Minibinder edits against CcmA

The binder covered a strand-and-loop surface of CcmA, a cell shape determination protein from Alphaproteobacteria, where exposed backbone runs alongside small and hydrophobic side chains. All structures and binding outcomes here were predicted by computer, and none was measured.

Target sequence: MFDKNKKNDLNLDKPSKPGTPIPGSAKVIVGAGVEMKGEITSASEVQIDGNAEINMDTENLMVGQMGQLKGEIKTKNADIWGEFDGNMEVSSTLTIQEKGMVKGQIKYSALQIKLGGQLMGDVQTIDKPRIKAVPNPTEINTNKNN

Starting binder, 70 residues: DDVDKNGTVTLNLDEDDKTIKAPKGTSPTLILRPAPKKGTGTATFTVIQESDDDDKDKTVTVTVTYTNSN

Backbone model:
Amino acid sequence: MFDKNKKNDLNLDKPSKPGTPIPGSAKVIVGAGVEMKGEITSASEVQIDGNAEINMDTENLMVGQMGQLKGEIKTKNADIWGEFDGNMEVSSTLTIQEKGMVKGQIKYSALQIKLGGQLMGDVQTIDKPRIKAVPNPTEINTNKNN
Amino acid sequence: DDVDKNGTVTLNLDEDDKTIKAPKGTSPTLILRPAPKKGTGTATFTVIQESDDDDKDKTVTVTVTYTNSN
């Protein structure tokens, strides 16, 4: 039942040895030397090694050491080895590596900064689903108070 | 350009729009590289992620304005 569209010219057996393809999305790599502006939609992974101004909504973002990214980003996880400047909302974990620099309006749920990494600007935690043990309504908004 | 044996498509940024179909169960990787010619342009790259049901294919879109200067 691994046929797609009833064709068998492709290897309809999924590769028998590996585990899991990452279903449902492509990975996009903006290579070193690229200078671009634009949008990336629905990719599950994006890696930036070039100089890019991009609006994107993805699940995993990596800015490589040579990468310079600007724009409005929504992602679940971000791993910043190079530079980011703009608006970023990271619904799970933002990791800033030793030479990483993140600047601008930044929201995150969890933050890891390696020794030497930098985070500057307007930085807030994201309101998360309250697992309520939870504070009554006044506590759901931690952006002001905790 | 077909996806290579590692699921990777390498695309030079030179004014060509492209559509790539990714078979069910695959997750292609698009690598964007600068083209050797200087210039600016725009491009749209579309990946159609096929599913068991054609009506449920998912689409990944990269829309870019690029500059090839070095």

The binder's third strand paired with the target backbone from Lys27 to Gly31, and its fifth strand paired with the stretch from Glu35 to Thr41. Binder loops rested on target Ala26, Gly33 and Val34. Each step edited the running best and was compared with it. Edited positions always belong to the binder.

Step 1. Leu30 to Ala and Leu32 to Ala gave a binder predicted to be far looser than the starting design. Both third-strand leucines had made backbone hydrogen bonds, Leu30 with target Lys27 and Ile29, and Leu32 with target Ile29 and Gly31. Leu32 also lay against target Val30. The variant had no reliable pose. Alanine can make the same backbone bonds, so lost bulk or weaker strand preference was the likelier cause.

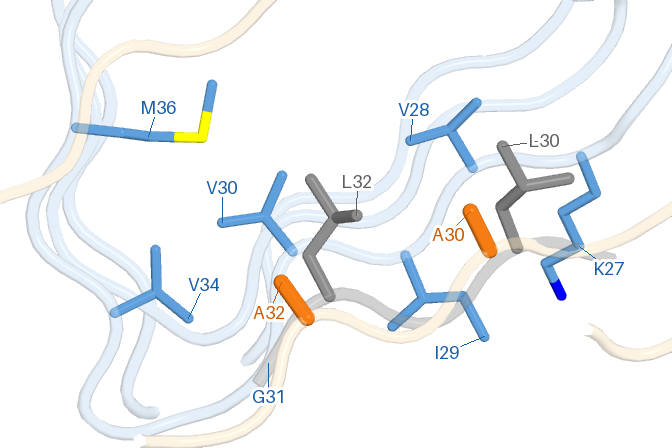
Leu30 to Ala and Leu32 to Ala on the earlier pose near target Lys27, Ile29 and Val30, with old side chains gray, new ones orange and target residues blue. The close-ups each come from a single predicted structure, whose polar contacts are dashed; the text follows the consensus of the predictions, so the two can differ.

Step 2. Arg33 to Gly with Lys58 to Tyr was probably a much worse binder. Third-strand Arg33 had only grazed target Val34, while fifth-strand Lys58 rested against target Gly24. No convincing complex emerged. Glycine may have loosened the strand, or the ring may have fitted the target loop poorly.

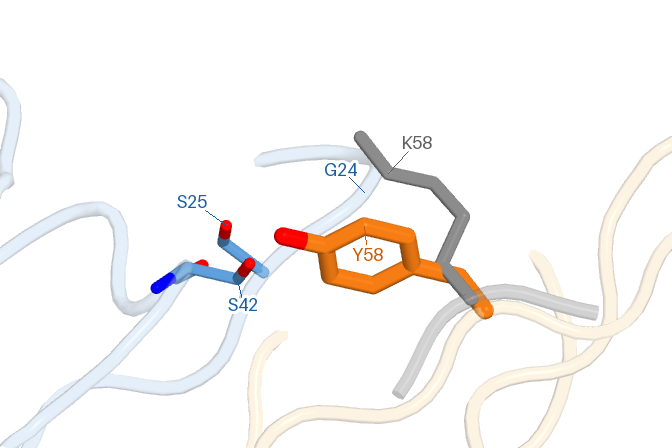
Lys58 to Tyr, laid onto the earlier pose, near target Gly24, Ser25 and Ser42.

Step 3. With Lys24 to Arg and Ser27 to Leu, the target was expected to find a far looser partner. Of these loop residues, Lys24 had no lasting target contact and Ser27 just brushed target Ser25. The variant could not be placed with confidence, which such light contacts did not explain.

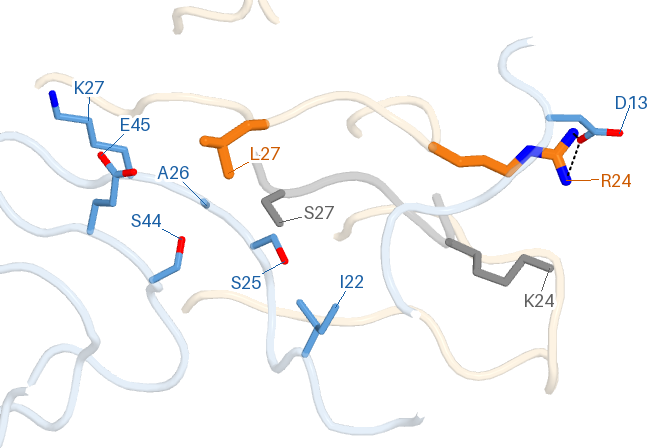
Lys24 to Arg and Ser27 to Leu near target Ile22, Ser25, Ala26 and Lys27.

Step 4. Asp1 to Ser and Ser27 to Pro produced a binder predicted to be tighter than the running best. Position 1 stayed clear of the target. Pro27 settled against target Gly24, where serine had only skimmed neighbouring Ser25. Proline may have stiffened the loop leading into the third strand, though its effect was not isolated. Both edits were carried forward.

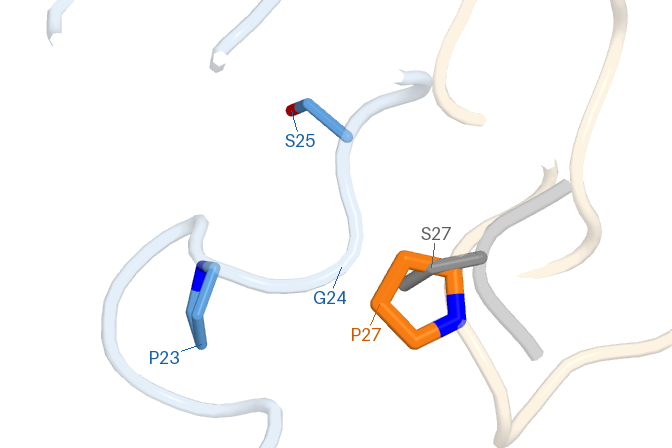
Ser27 to Pro beside target Pro23, Gly24 and Ser25, with the old binder laid onto the new pose.

Step 5. Leu32 to Met with Lys58 to Arg probably made a much worse binder. Leu32 had lain against target Val30, and Lys58 by now touched target Ile22. The edits preserved hydrophobicity and charge respectively, yet no dependable pose remained. Side-chain shape may have mattered at one or both sites.

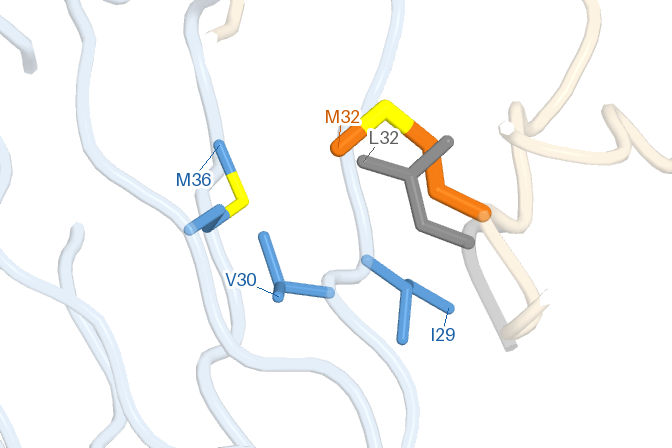
Leu32 to Met near target Ile29, Val30 and Met36.

Step 6. Ile20 to Val alone was predicted to give the target a tighter partner. This second-strand position made no sustained target contact with either side chain, so the contacts did not explain the gain. The smaller residue may have suited the binder's own packing. This design became the running best.

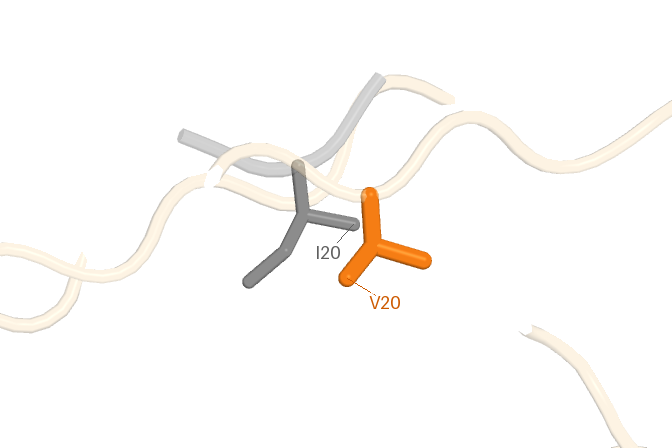
Ile20 to Val, with no target residue near enough to be drawn.

Step 7. Ile31 to Thr and Leu32 to Phe left a binder computed to be far looser than the running best. Ile31 had packed against target Ile29, beside the contact between Leu32 and target Val30. The model found no credible pose. Threonine offered less hydrophobic surface and phenylalanine needed more room, and either could have upset the third strand.

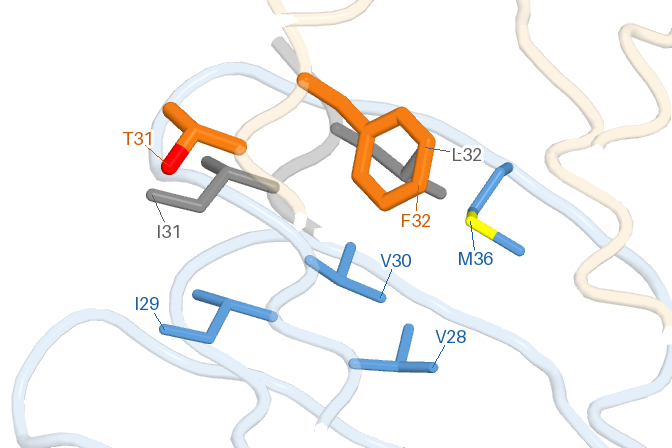
Ile31 to Thr and Leu32 to Phe, laid onto the earlier pose, near target Ile29, Val30 and Met36.

Step 8. Val9 to Ile with Asp16 to Lys was probably a better binder. Neither first-strand position 9 nor loop position 16 held a target contact before or after. Elsewhere, Leu32 gained contact with target Met36, Val64 reached target Lys37, and Ser69 formed a hydrogen bond with target Glu35. The benefit therefore seemed indirect and could not be assigned to either edit. Both were kept.

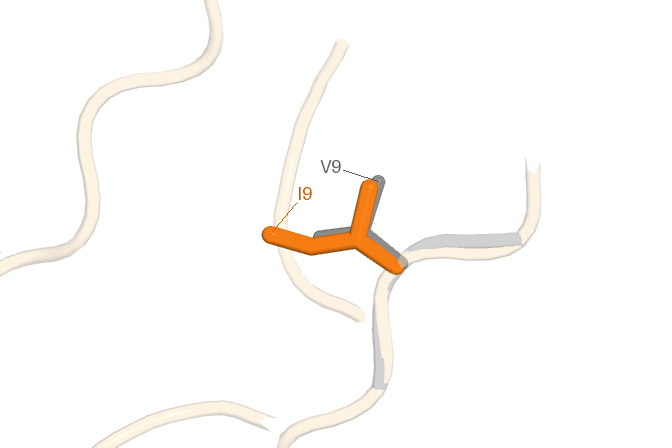
Val9 to Ile, with no target residue close enough to appear.

Step 9. Given Pro27 to Ser and Leu32 to Ile, the target was expected to find a looser partner. Ile32 retained the backbone bonds and the contact with target Met36. Ser27 traded proline's packing against target Gly24 and Ser25 for a hydrogen bond to Ser25. Binder Leu30 and Gln49 gained contacts, but Lys58 lost target Ile22 and Ser25, and Val47 lost target Ala26. Poorer packing around this target loop was a plausible cause.

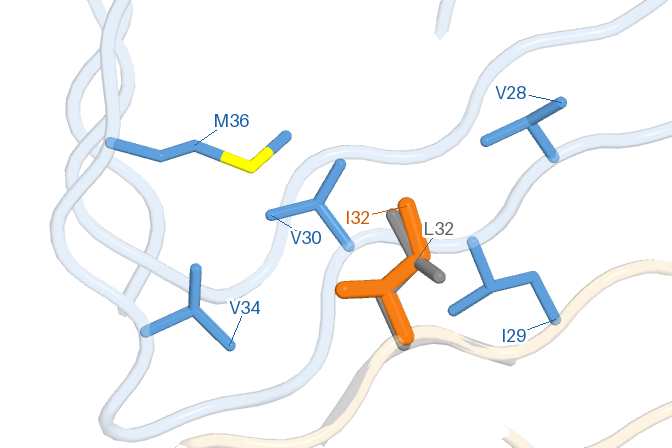
Leu32 to Ile near target Ile29, Val30 and Met36.

Step 10. Pro27 to Ser and Lys58 to Val yielded a binder predicted to be far looser than the running best. Ser27 hardly reached target Gly24 and Ser25. Lys58 had spanned target Ile22, Gly24 and Ser25, whereas valine merely grazed target Ser42. Binder Leu30 picked up target Val28, but Val47 lost target Ala26. Both edits apparently weakened the hold on the same loop.

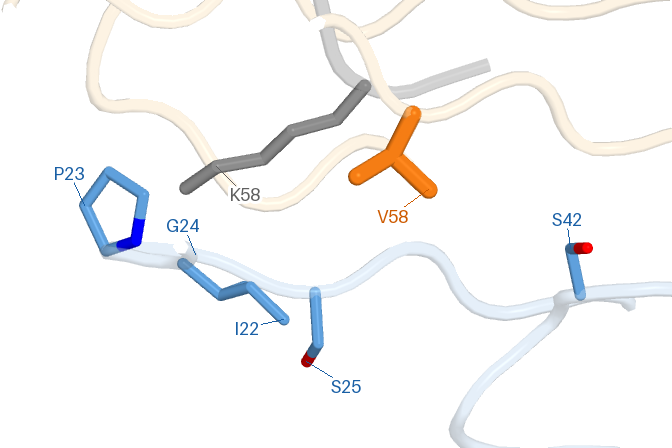
Lys58 to Val near target Ile22, Gly24, Ser25 and Ser42.

Step 11. Ile31 to Leu with Val64 to Ile was probably a much worse binder. Leu31 still met target Ile29, and fifth-strand Ile64 kept target Met36 but lost Lys37. Leu30 gained target Val28, while Pro27, Val47 and Lys58 lost target Gly24, Ala26 and Ile22 respectively. These distant losses suggested that small changes in shape had shifted how the binder sat.

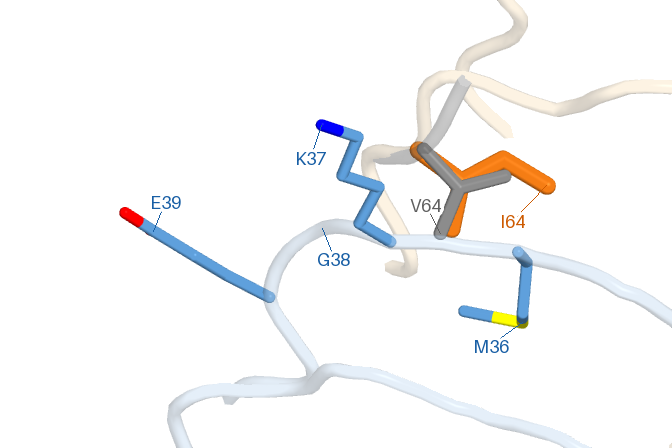
Val64 to Ile near target Met36, Lys37 and Glu39.

Step 12. Lys58 to Ile alone was predicted to leave the target with a far looser partner. The packing against target Ile22, Gly24 and Ser25 dwindled to glancing contact with Gly24 and Ser42. Binder Val47 also lost target Ala26, and Val64 lost target Lys37. Lysine's long, slender chain seemed to fit along the loop in a way that shorter, branched isoleucine and valine could not.

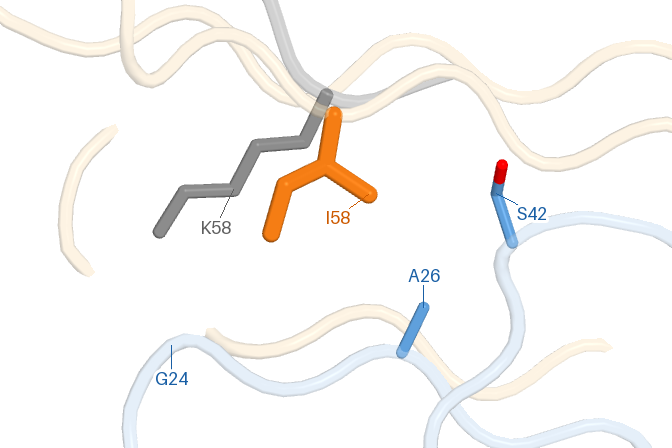
Lys58 to Ile near target Gly24, Ala26 and Ser42, with the old binder laid onto the new pose.

Step 13. Leu32 to Ser and Val60 to Glu gave a binder modelled as far looser than the running best. Leu32 had rested on target Met36, and fifth-strand Val60 on target Ala26 and Ala43. No trustworthy pose was found. Polar groups are costly to bury against such nonpolar neighbours, which could have counted against either edit.

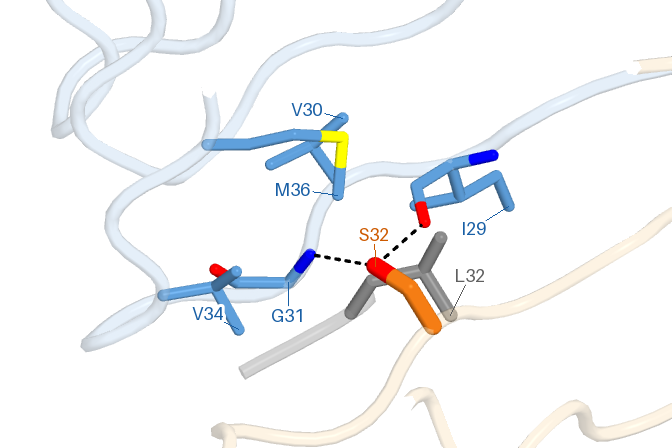
Leu32 to Ser near target Ile29, Val30 and Met36.

Step 14. Leu13 to Phe with Thr65 to Gln probably made a much worse binder. Loop residue Leu13 had leaned on target Val34, and fifth-strand Thr65 had paired with the backbone of target Lys37. The variant's placement was uncertain. The ring may have crowded Val34, or glutamine may have supported the strand less well.

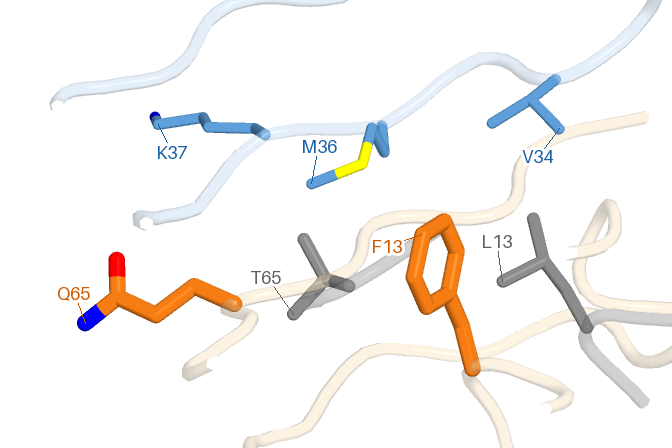
Leu13 to Phe and Thr65 to Gln near target Val34, Met36 and Lys37.

Step 15. With Val64 to Glu and Thr65 to Val, the target was expected to find a far looser partner. Val64 had lain against target Met36 and Lys37, next to the backbone pairing of Thr65. No well-defined complex remained. Glutamate might in principle pair with Lys37, but it also put charge beside hydrophobic Met36. The loss of threonine's hydroxyl could have contributed too.

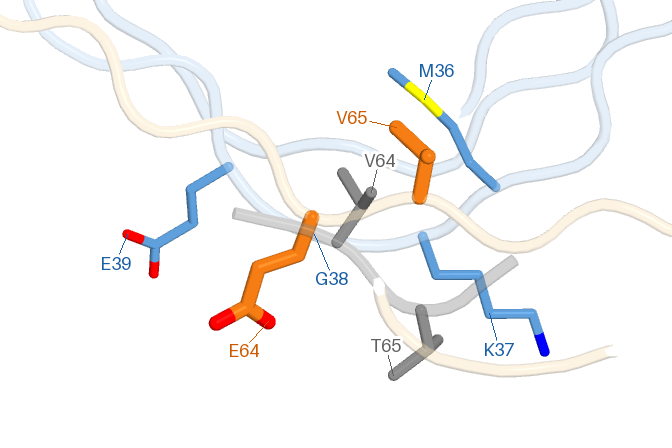
Val64 to Glu and Thr65 to Val, laid onto the earlier pose, near target Met36, Lys37 and Glu39.

Step 16. Pro34 to Glu alone produced a binder predicted to be far looser than the running best. Just beyond the third strand, Pro34 had nestled against target Gly33 and Val34. With glutamate there was no reliable pose. A flexible, charged residue probably supplied neither the ring's nonpolar surface nor its restraint on the loop.

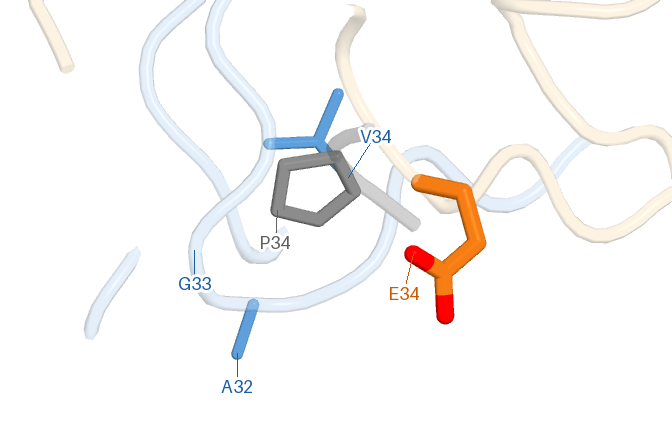
Pro34 to Glu beside target Ala32, Gly33 and Val34.

Step 17. Pro28 to Ala with Thr65 to Ser was probably a much worse binder. The backbone bonds to target Lys27 and Lys37 survived, but Ala28 lacked the loop proline's contact with target Ala26. Lys58 also lost target Ile22 and Ser25, and Ser69 lost its bond to target Glu35. Backbone pairing alone seemed insufficient to preserve the fit.

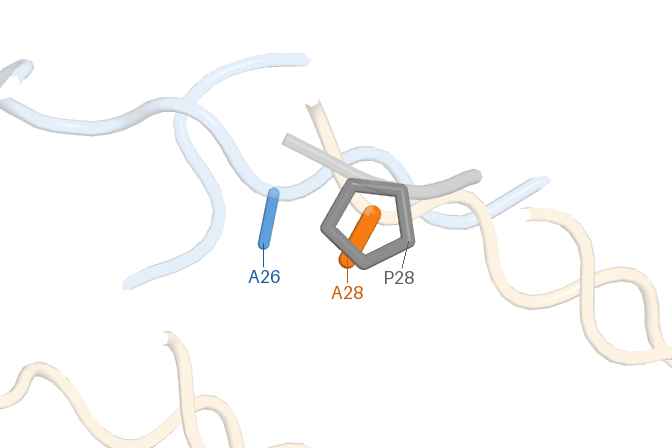
Pro28 to Ala beside target Ala26, with the old binder laid onto the new pose.

Step 18. Val62 to Phe and Thr65 to Val were predicted to give the target a far looser partner. Fifth-strand Val62 had fitted against target Val28 and Ile40, while Thr65 paired with target Lys37. The variant could not be confidently positioned. Phenylalanine may have overfilled the space, although Thr65 to Val, also present in step 15, could have been responsible.

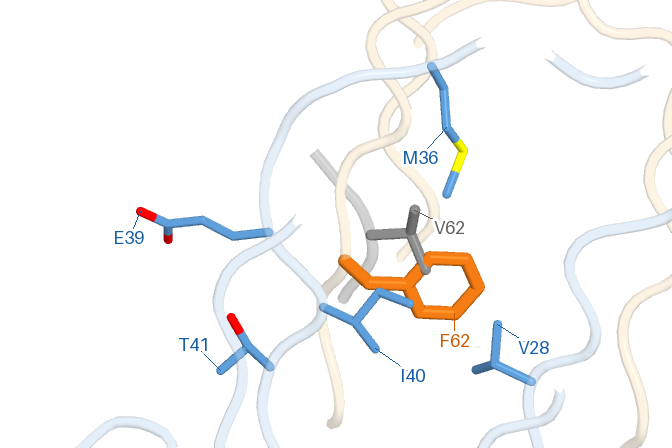
Val62 to Phe, laid onto the earlier pose, near target Val28, Met36 and Ile40.

The best design overall came from step 8 and carried Asp1 to Ser, Val9 to Ile, Asp16 to Lys, Ile20 to Val and Ser27 to Pro. It was predicted to bind far better than the start, with a confidently modelled interface.

Final binder: SDVDKNGTITLNLDEKDKTVKAPKGTPPTLILRPAPKKGTGTATFTVIQESDDDDKDKTVTVTVTYTNSN

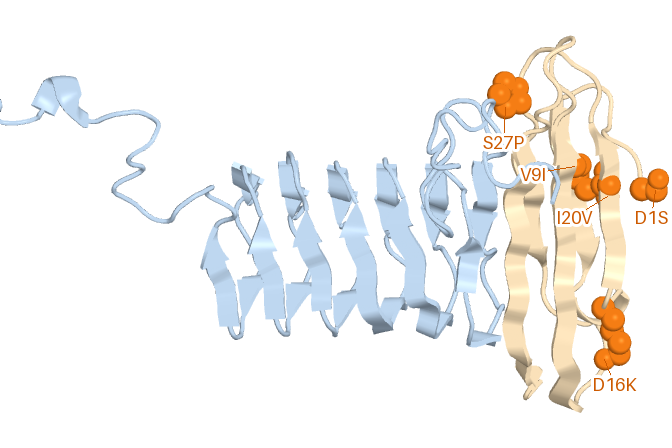
The whole final complex, with the target pale blue, the binder pale orange and side chains that differ from the start as orange spheres.

The predictions favored a binder that paired its backbone with both target stretches, through positions 28, 30 and 32 on one side and 61, 63, 65 and 67 on the other. Moderately sized aliphatic side chains filled the interface: Ile31 against target Ile29, Leu32 and Val64 against Met36, Val60 against Ala26 and Ala43, Val62 against Val28 and Ile40, and Leu13 against Val34. At the target's loops, the predictions favored prolines at 27, 28 and 34, and lysine at 58 along target Ile22, Gly24 and Ser25.

The clearest things to avoid, each tested alone, were isoleucine at 58 and glutamate at 34. Designs that put aromatic, polar or smaller residues at the aliphatic sites, or replaced Thr65, also fared poorly, though always with a second edit present. Even conservative swaps on the contact strands appeared risky. The predicted gains came from designs that left those strands intact and changed a bordering loop or positions away from the target.